# Substitutions in a nanobody against a ComFB family protein

The target, a late competence development ComFB family protein from Gammaproteobacteria: MFQIKNFYEQLVQDYLWKRMEGEREEPWEGFFEDVACLALNRLPCRYVRHTVDLGAHLGDQDFADMESKVAEAVDKAIEQVRTHPRHRD

The starting nanobody (VHH): QVQLVESGGGLVQAGGSLRLSCAASGFPFSSKDLYWYRQAPGKEREWVAAISSDGGGTEYADSVKGRFTISRDNAKNTVYLQMNSLKPEDTAVYYCYVLFAGRYWGQGTQVTVSA

Predicted structure:
Amino acid sequence: MFQIKNFYEQLVQDYLWKRMEGEREEPWEGFFEDVACLALNRLPCRYVRHTVDLGAHLGDQDFADMESKVAEAVDKAIEQVRTHPRHRD
Amino acid sequence: QVQLVESGGGLVQAGGSLRLSCAASGFPFSSKDLYWYRQAPGKEREWVAAISSDGGGTEYADSVKGRFTISRDNAKNTVYLQMNSLKPEDTAVYYCYVLFAGRYWGQGTQVTVSA
């Protein structure tokens, strides 16, 4: 068994945490997970064995590009989930 | 607001030791990797050490391996850098850094190593 991580998962969670600062609660159970899934499926993958390896060496422009992609993907995912909520039959 | 406050710098003789601390607030500290960088006069800021959120993963620049140890205390929201066998070339301002929906630096703490 081995462990790998997609670096974009941390970036998406960080962005959502900061975006949701001051929010009372999610609109329904699983809303943030649905947003995260849609956002991650729109983002390129960046797999690493240890997140510190990438984080320690990430250049200014590369990071800015990644943050821009994350913001766009998460913002779009929020709108999509809010306008097309998923319900069980 | 993200805040990082370094402390523990000072003047020390070559071969001596110092322990730096970085008190953190304004973000979910236990969920984030933490980093130490340094910048000597007239040089670019360079990475020194990193520690993963759970403390299980540490990485060091080749120039400090075996001499420096990064650690963290999630209960105190604090990351540490134990610096042993200090050399004059370790003289720099040391910065704590976190990547959390932006890049955040502390104010830095001066370390001066005399021959």

The site is mostly helical. It offers hydrophobic and aromatic side chains, including Phe7, Trp17, Val52 and Phe63, among charged ones such as Asp14, Lys18, Asp60 and Glu67. The nanobody meets it through its three variable loops (CDR1, CDR2 and CDR3) and part of its framework. Numbering is sequential along each chain and follows no antibody scheme.

All structures and outcomes here come from computation, and none has been measured. Each mutant is made from, and compared with, the best design so far, called the incumbent.

## Mutant 1

What happens with Asp33Met in CDR1 and Leu99Val and Arg103Asp in CDR3?

Result: Predicted affinity is far lower, and no reliable complex emerges. In the starting design, Asp33 hydrogen-bonds to target Thr51 and the Val52 backbone, Leu99 rests on target Phe7 and Phe63, and Arg103 forms a salt bridge with target Asp60. Methionine cannot replace those hydrogen bonds, and aspartate may repel Asp60.

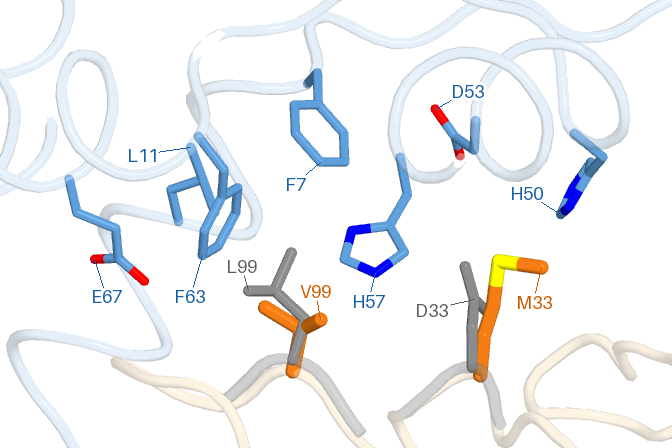
Leu99Val and Asp33Met with target Phe7, His50 and Phe63, showing old side chains in gray, new ones in orange and target residues in blue. Only one of the repeated predictions is pictured each time, with dashes for its possible hydrogen bonds; the text goes by what most predictions agree on, which may be fewer bonds.

## Mutant 2

How does the design fare with Tyr35Asp, Ile51Arg, Phe100Leu and Ala101Leu, spread over all three loops?

Result: A large loss is predicted, with no trustworthy pose. The incumbent's Tyr35 lies against target Gly55 and Ala56, and its Phe100 against target Asp14 and Trp17. Removing both rings plausibly costs packing, although changes at binder Ala101, beside target Lys18, and the peripheral Ile51 could contribute.

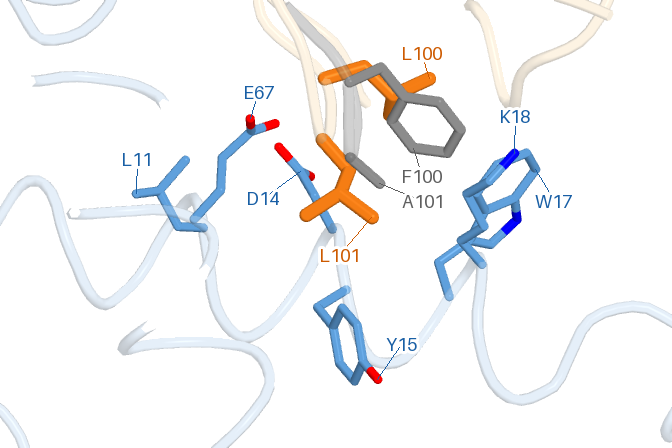
Ala101Leu and Phe100Leu with target Asp14, Trp17 and Lys18.

## Mutant 3

What follows from Asp33Trp, Ile51Phe, Leu99Phe and Phe100Arg?

Result: This is expected to be a much weaker binder, and the model cannot place it convincingly. Bulky rings may not fit where Asp33 bonded to target Thr51 and Leu99 met target Phe63. Arginine at binder position 100 also gives up the ring that lay on target Trp17.

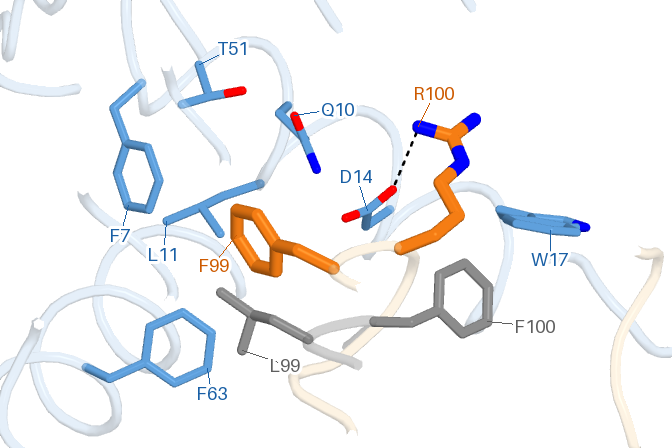
Leu99Phe and Phe100Arg with target Phe7, Trp17 and Phe63.

## Mutant 4

How do Lys32Arg and Tyr35Leu in CDR1 combine with Leu99Val in CDR3?

Result: Predicted affinity is lower. Arg32 keeps the salt bridge to target Asp14 but loses lysine's packing there, and Leu35 makes no lasting contact where tyrosine covered target Gly55 and Ala56. Val99 retains target Phe63 but leaves Phe7. New backbone hydrogen bonds, from binder Val99 to target Gln10 and binder Ala101 to target Asp14, apparently do not compensate.

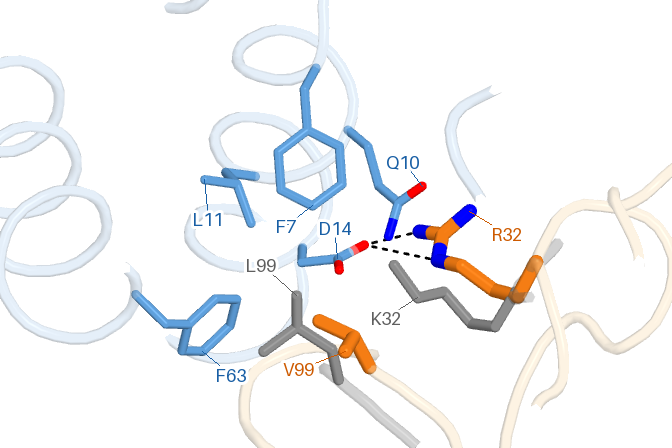
Leu99Val and Lys32Arg with target Gln10, Asp14 and Phe63.

## Mutant 5

What is the effect of Asp54Glu in CDR2 with Tyr97Arg, Gly102Asp and Arg103Gln in CDR3?

Result: A gain is predicted, and this mutant becomes the incumbent. Previously idle binder positions now engage, probably through longer reach: Glu54 forms a salt bridge with target Lys5, and Arg97 hydrogen-bonds to the target Gly55 backbone. Gln103 stays on target Phe63 and trades the Asp60 salt bridge for a hydrogen bond.

Binder position 102 loses its backbone bond to target Glu67, and Leu99 leaves target Phe7. The net gain cannot be assigned to one substitution.

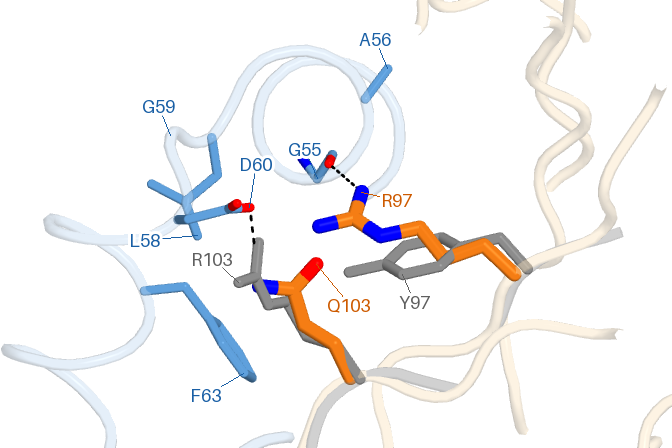
Arg103Gln and Tyr97Arg with target Gly55, Asp60 and Phe63.

## Mutant 6

Where do Lys32Arg, Tyr35Asn, Leu99Ile and Tyr104Asn take the new incumbent?

Result: Predicted affinity falls sharply, and no dependable pose is found. Asparagine may be too short to reproduce either Tyr35's packing on target Gly55 and Ala56 or Tyr104's hydrogen bond to target Lys18. The other substitutions alter the partners of target Gln10, Asp14 and Phe63, so the cause remains open.

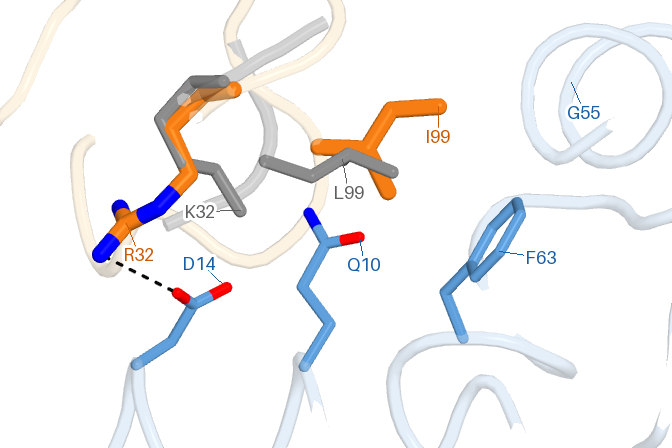
Leu99Ile and Lys32Arg with target Gln10, Asp14 and Phe63.

## Mutant 7

What do Lys32Asn and Asp33Met in CDR1 do alongside Ile51Tyr in CDR2?

Result: The predicted loss is large. Asn32 hydrogen-bonds to target Asp14 but lacks lysine's salt bridge, packing and bond to target Gln10. Met33 packs against target Phe7, Thr51 and Val52 while giving up the Thr51 hydrogen bond, suggesting that hydrophobic contact is a poor exchange here. Tyr51, like isoleucine, only grazes target Val52.

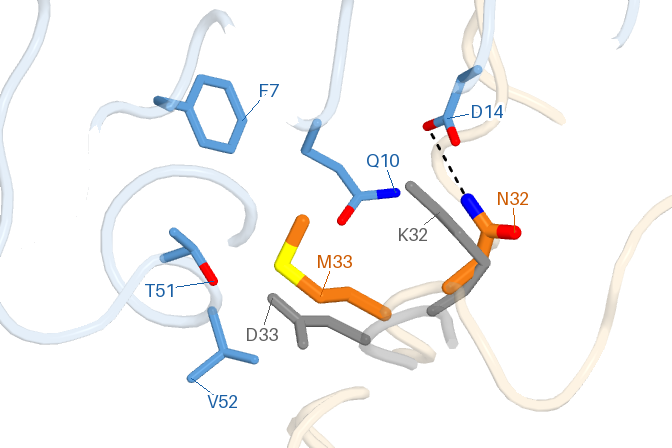
Asp33Met and Lys32Asn with target Asp14, Thr51 and Val52.

## Mutant 8

How does CDR3 respond to Phe100Ala, Ala101Leu and Tyr104Lys?

Result: A much weaker binder is expected. Ala100 no longer packs on target Asp14, Trp17 and Lys18, and Leu101 exchanges target Asp14 for Glu67. Lys104 loses the hydrogen bond to target Lys18, whose charge it now shares. Binder Pro28 and Lys32 lose contacts too, while new ones appear around target Gly55, suggesting that the nanobody shifts.

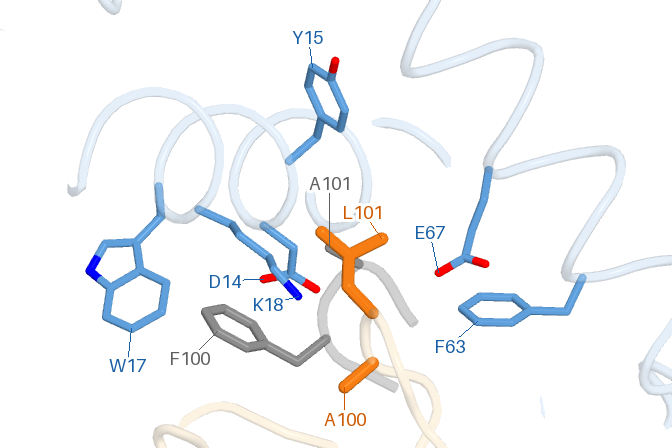
Ala101Leu and Phe100Ala with target Asp14, Trp17, Lys18 and Glu67.

## Mutant 9

What comes of placing a ring in each loop with Asp33Tyr, Glu54Trp and Phe100His?

Result: Predicted affinity is far lower, with no credible binding mode. The substitutions remove the carboxylates that paired with target Thr51 and Lys5. Histidine, smaller and more polar than phenylalanine, may also cover target Trp17 less well.

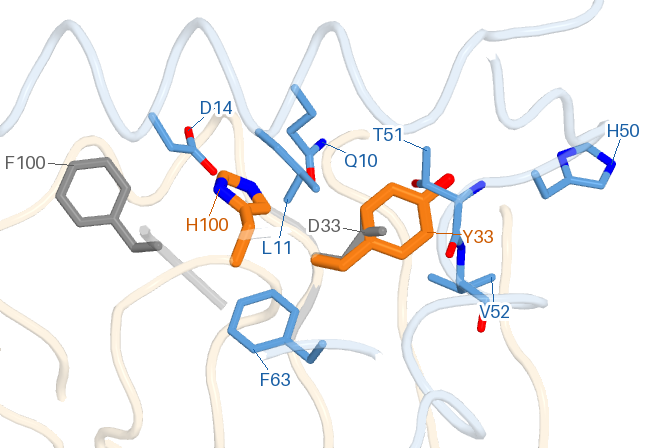
Asp33Tyr and Phe100His, laid onto the incumbent's pose, with target Asp14, Thr51 and Val52.

## Mutant 10

How does the pair Asp33Met and Leu99Asp compare with the incumbent?

Result: A large loss is predicted, and the pose is unresolved. Binder position 33 turns nonpolar where it hydrogen-bonded to target Thr51, while position 99 turns charged where it packed on target Phe63. Either mismatch could be responsible.

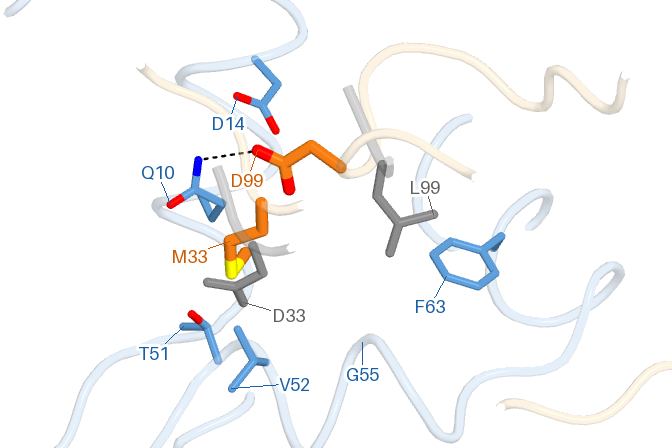
Asp33Met and Leu99Asp with target Thr51, Val52 and Phe63.

## Mutant 11

What happens with Glu54Gln in CDR2 and Ala101Tyr and Gln103Arg in CDR3?

Result: This mutant is expected to bind much more weakly. Neutral Gln54 loses the salt bridge to target Lys5, and Arg103 leaves target Asp60 and Phe63 for Glu67. Tyr101 bonds to target Asp14 and reaches Trp17, which binder Phe100 vacates, while binder Arg97 loses target Gly55. The larger residue at 101 may push the loop out of place.

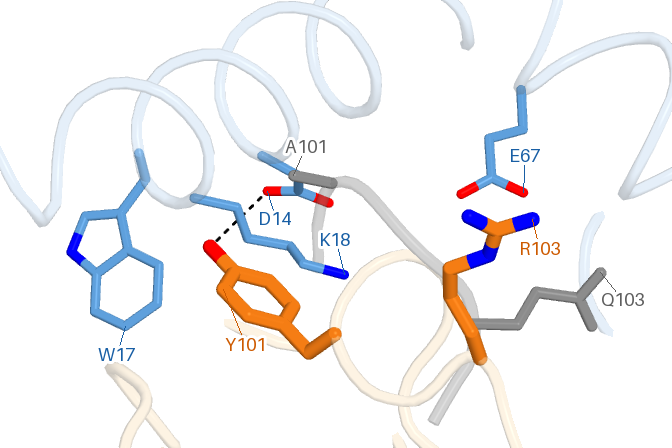
Ala101Tyr and Gln103Arg, with the incumbent laid onto the new pose, beside target Asp14, Trp17 and Glu67.

## Mutant 12

How does the design fare with Lys32His in CDR1 and Ile51Tyr and Ser52Asp in CDR2?

Result: Predicted affinity is higher, and all three substitutions are carried forward. His32 gives up the salt bridge but both hydrogen-bonds to and packs on target Gln10 and Asp14, as suits a polar ring. Binder Asp52 packs on target Val52, which serine only brushed, and binder Tyr35 joins it there. Tyr51 stays marginal. Closer packing may explain the gain, though no substitution is isolated.

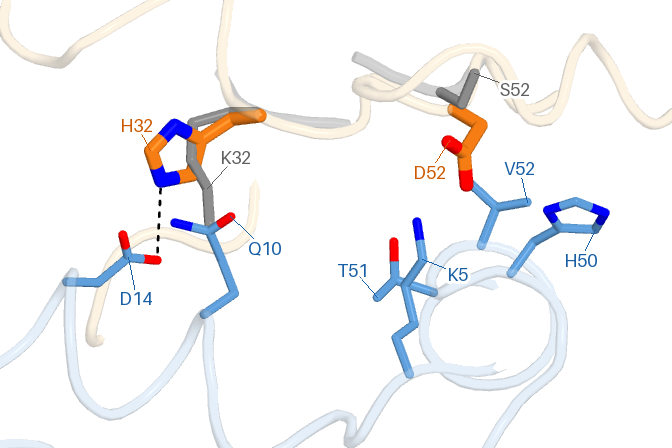
Lys32His and Ser52Asp with target Gln10, Asp14 and Val52.

## Mutant 13

What follows from Pro28Thr and Tyr35His in CDR1 with Gln103Lys in CDR3?

Result: The predicted loss is large, and no convincing complex forms. In the incumbent, Pro28 touches target Trp17, Tyr35 spans target Val52, Gly55 and Ala56, and Gln103 meets target Asp60 and Phe63. Histidine may be too small to replace tyrosine, but all three contacts are at stake.

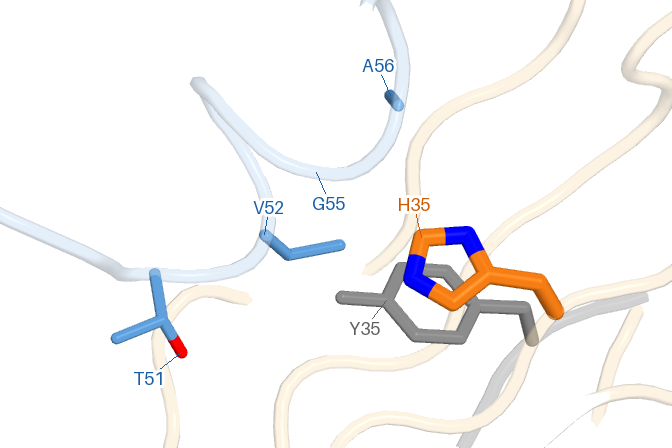
Tyr35His with target Val52, Gly55 and Ala56.

## Mutant 14

What is the effect of Pro28Leu, Tyr35Phe, Tyr51Gln and Phe100Tyr?

Result: Predicted affinity is much lower, without a reliable pose. The aromatic swaps merely remove a hydroxyl near target Gly55 and add one near target Trp17. Replacing Pro28, also against Trp17, could reshape CDR1, while Tyr51 hardly touched the target. These contacts do not explain the size of the loss.

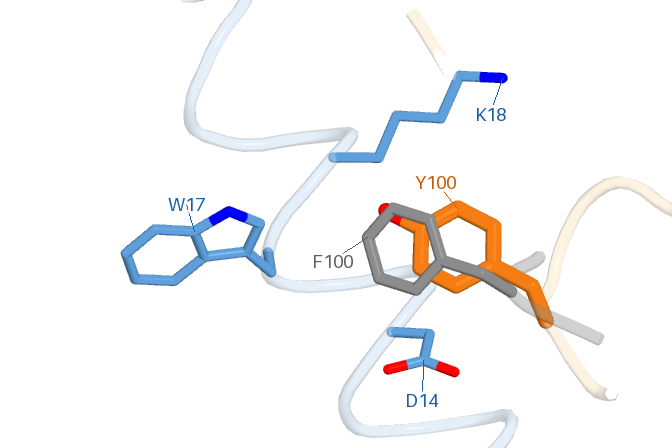
Phe100Tyr with target Asp14, Trp17 and Lys18.

## Mutant 15

How do Tyr35Leu in CDR1 and Gly56Lys in CDR2 fare together?

Result: A far weaker binder is expected, and its placement is uncertain. Leucine again removes the broad ring lying on target Val52, Gly55 and Ala56. Binder Gly56 only skimmed target His50, but lysine could crowd that spot or strain the loop.

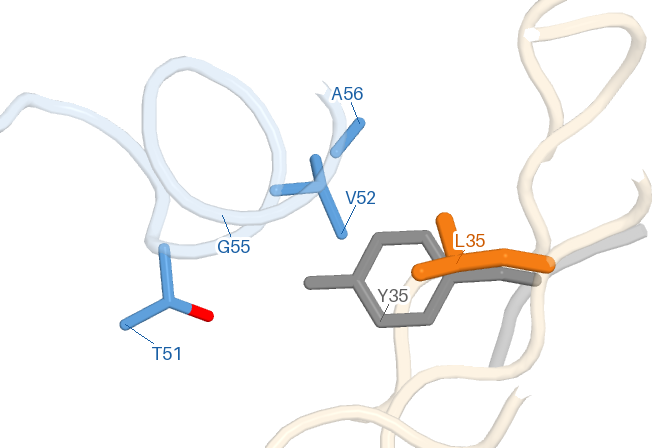
Tyr35Leu with target Val52, Gly55 and Ala56.

## Mutant 16

What do Leu99Ile and Asp102Ser do in CDR3?

Result: A gain is predicted, making this the incumbent. Ile99 packs on target Phe63 as leucine did. Asp102 scarcely touched the target, whereas Ser102 hydrogen-bonds to target Glu67, an acid that aspartate would tend to repel. Binder Ala101 also gains a backbone bond to target Asp14 and packing on Tyr15. Serine is the likelier contributor, but neither substitution is tested alone.

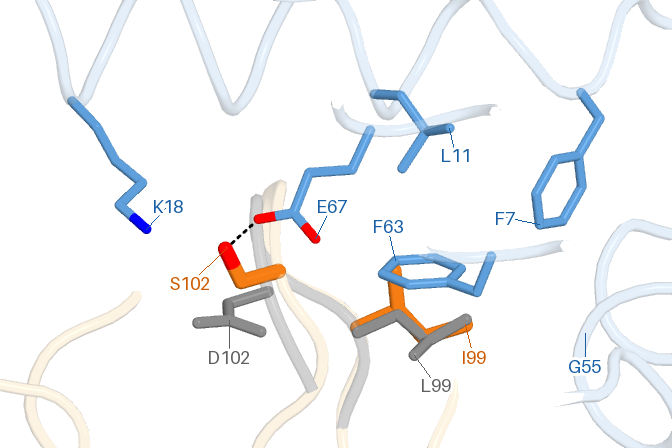
Leu99Ile and Asp102Ser with target Phe63 and Glu67.

## Mutant 17

How does the incumbent respond to His32Asn in CDR1 with Arg97Gln and Phe100Trp in CDR3?

Result: Predicted affinity drops steeply. Asn32 is nearly out of contact, losing histidine's hold on target Gln10 and Asp14. Gln97 misses the target Gly55 backbone, and binder Gln103 loses its bond to target Asp60. Trp100 keeps phenylalanine's packing and adds a backbone bond to target Lys18, so the shorter side chains are the likelier cause.

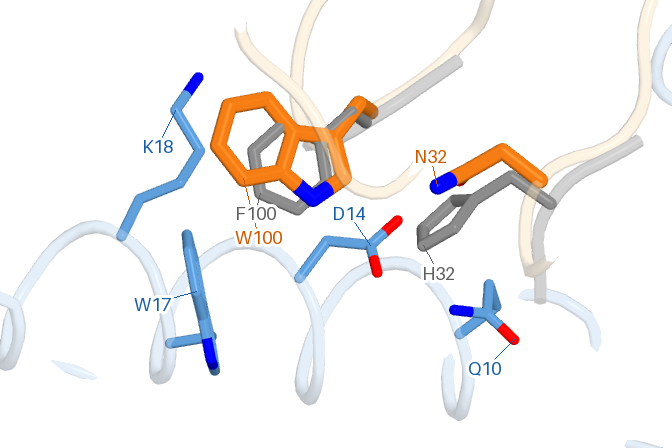
Phe100Trp and His32Asn with target Gln10, Asp14, Trp17 and Lys18.

## The best design

Mutant 16 is best overall: QVQLVESGGGLVQAGGSLRLSCAASGFPFSSHDLYWYRQAPGKEREWVAAYDSEGGGTEYADSVKGRFTISRDNAKNTVYLQMNSLKPEDTAVYYCRVIFASQYWGQGTQVTVSA

It carries Lys32His, Ile51Tyr, Ser52Asp, Asp54Glu, Tyr97Arg, Leu99Ile, Gly102Ser and Arg103Gln. Its modelled interface is confident, and it is expected to be a much stronger binder than the starting design.

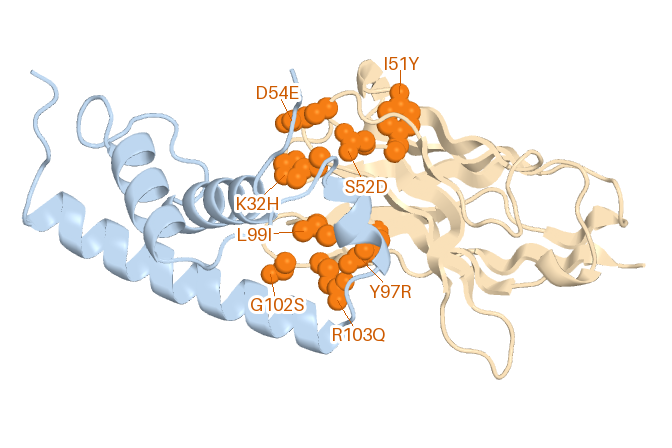
The final complex, with the target pale blue, the binder pale orange and side chains that differ from the start as orange spheres.

## What this target wants

The predictions favor keeping binder Asp33 for hydrogen bonds at target Thr51 and Val52, Tyr35 to cover target Val52, Gly55 and Ala56, and Phe100 against target Asp14, Trp17 and Lys18. Every mutant altering one of these carries a predicted loss, though always alongside other substitutions. They also favor an aliphatic residue at binder position 99 against target Phe63 and a small one at 101.

Around this core, the predictions favor polar side chains with suitable reach: binder His32 for target Gln10 and Asp14, Glu54 for target Lys5, Arg97 for the target Gly55 backbone, Ser102 for target Glu67, Gln103 for target Asp60 and Tyr104 for target Lys18. Binder Asp52 adds packing on target Val52.

On the same predictions, avoid hydrophobic replacements at binder position 33, smaller residues at 35, charge at 99 or 100, bulk at 101, and shortening 32 or 97 to an amide.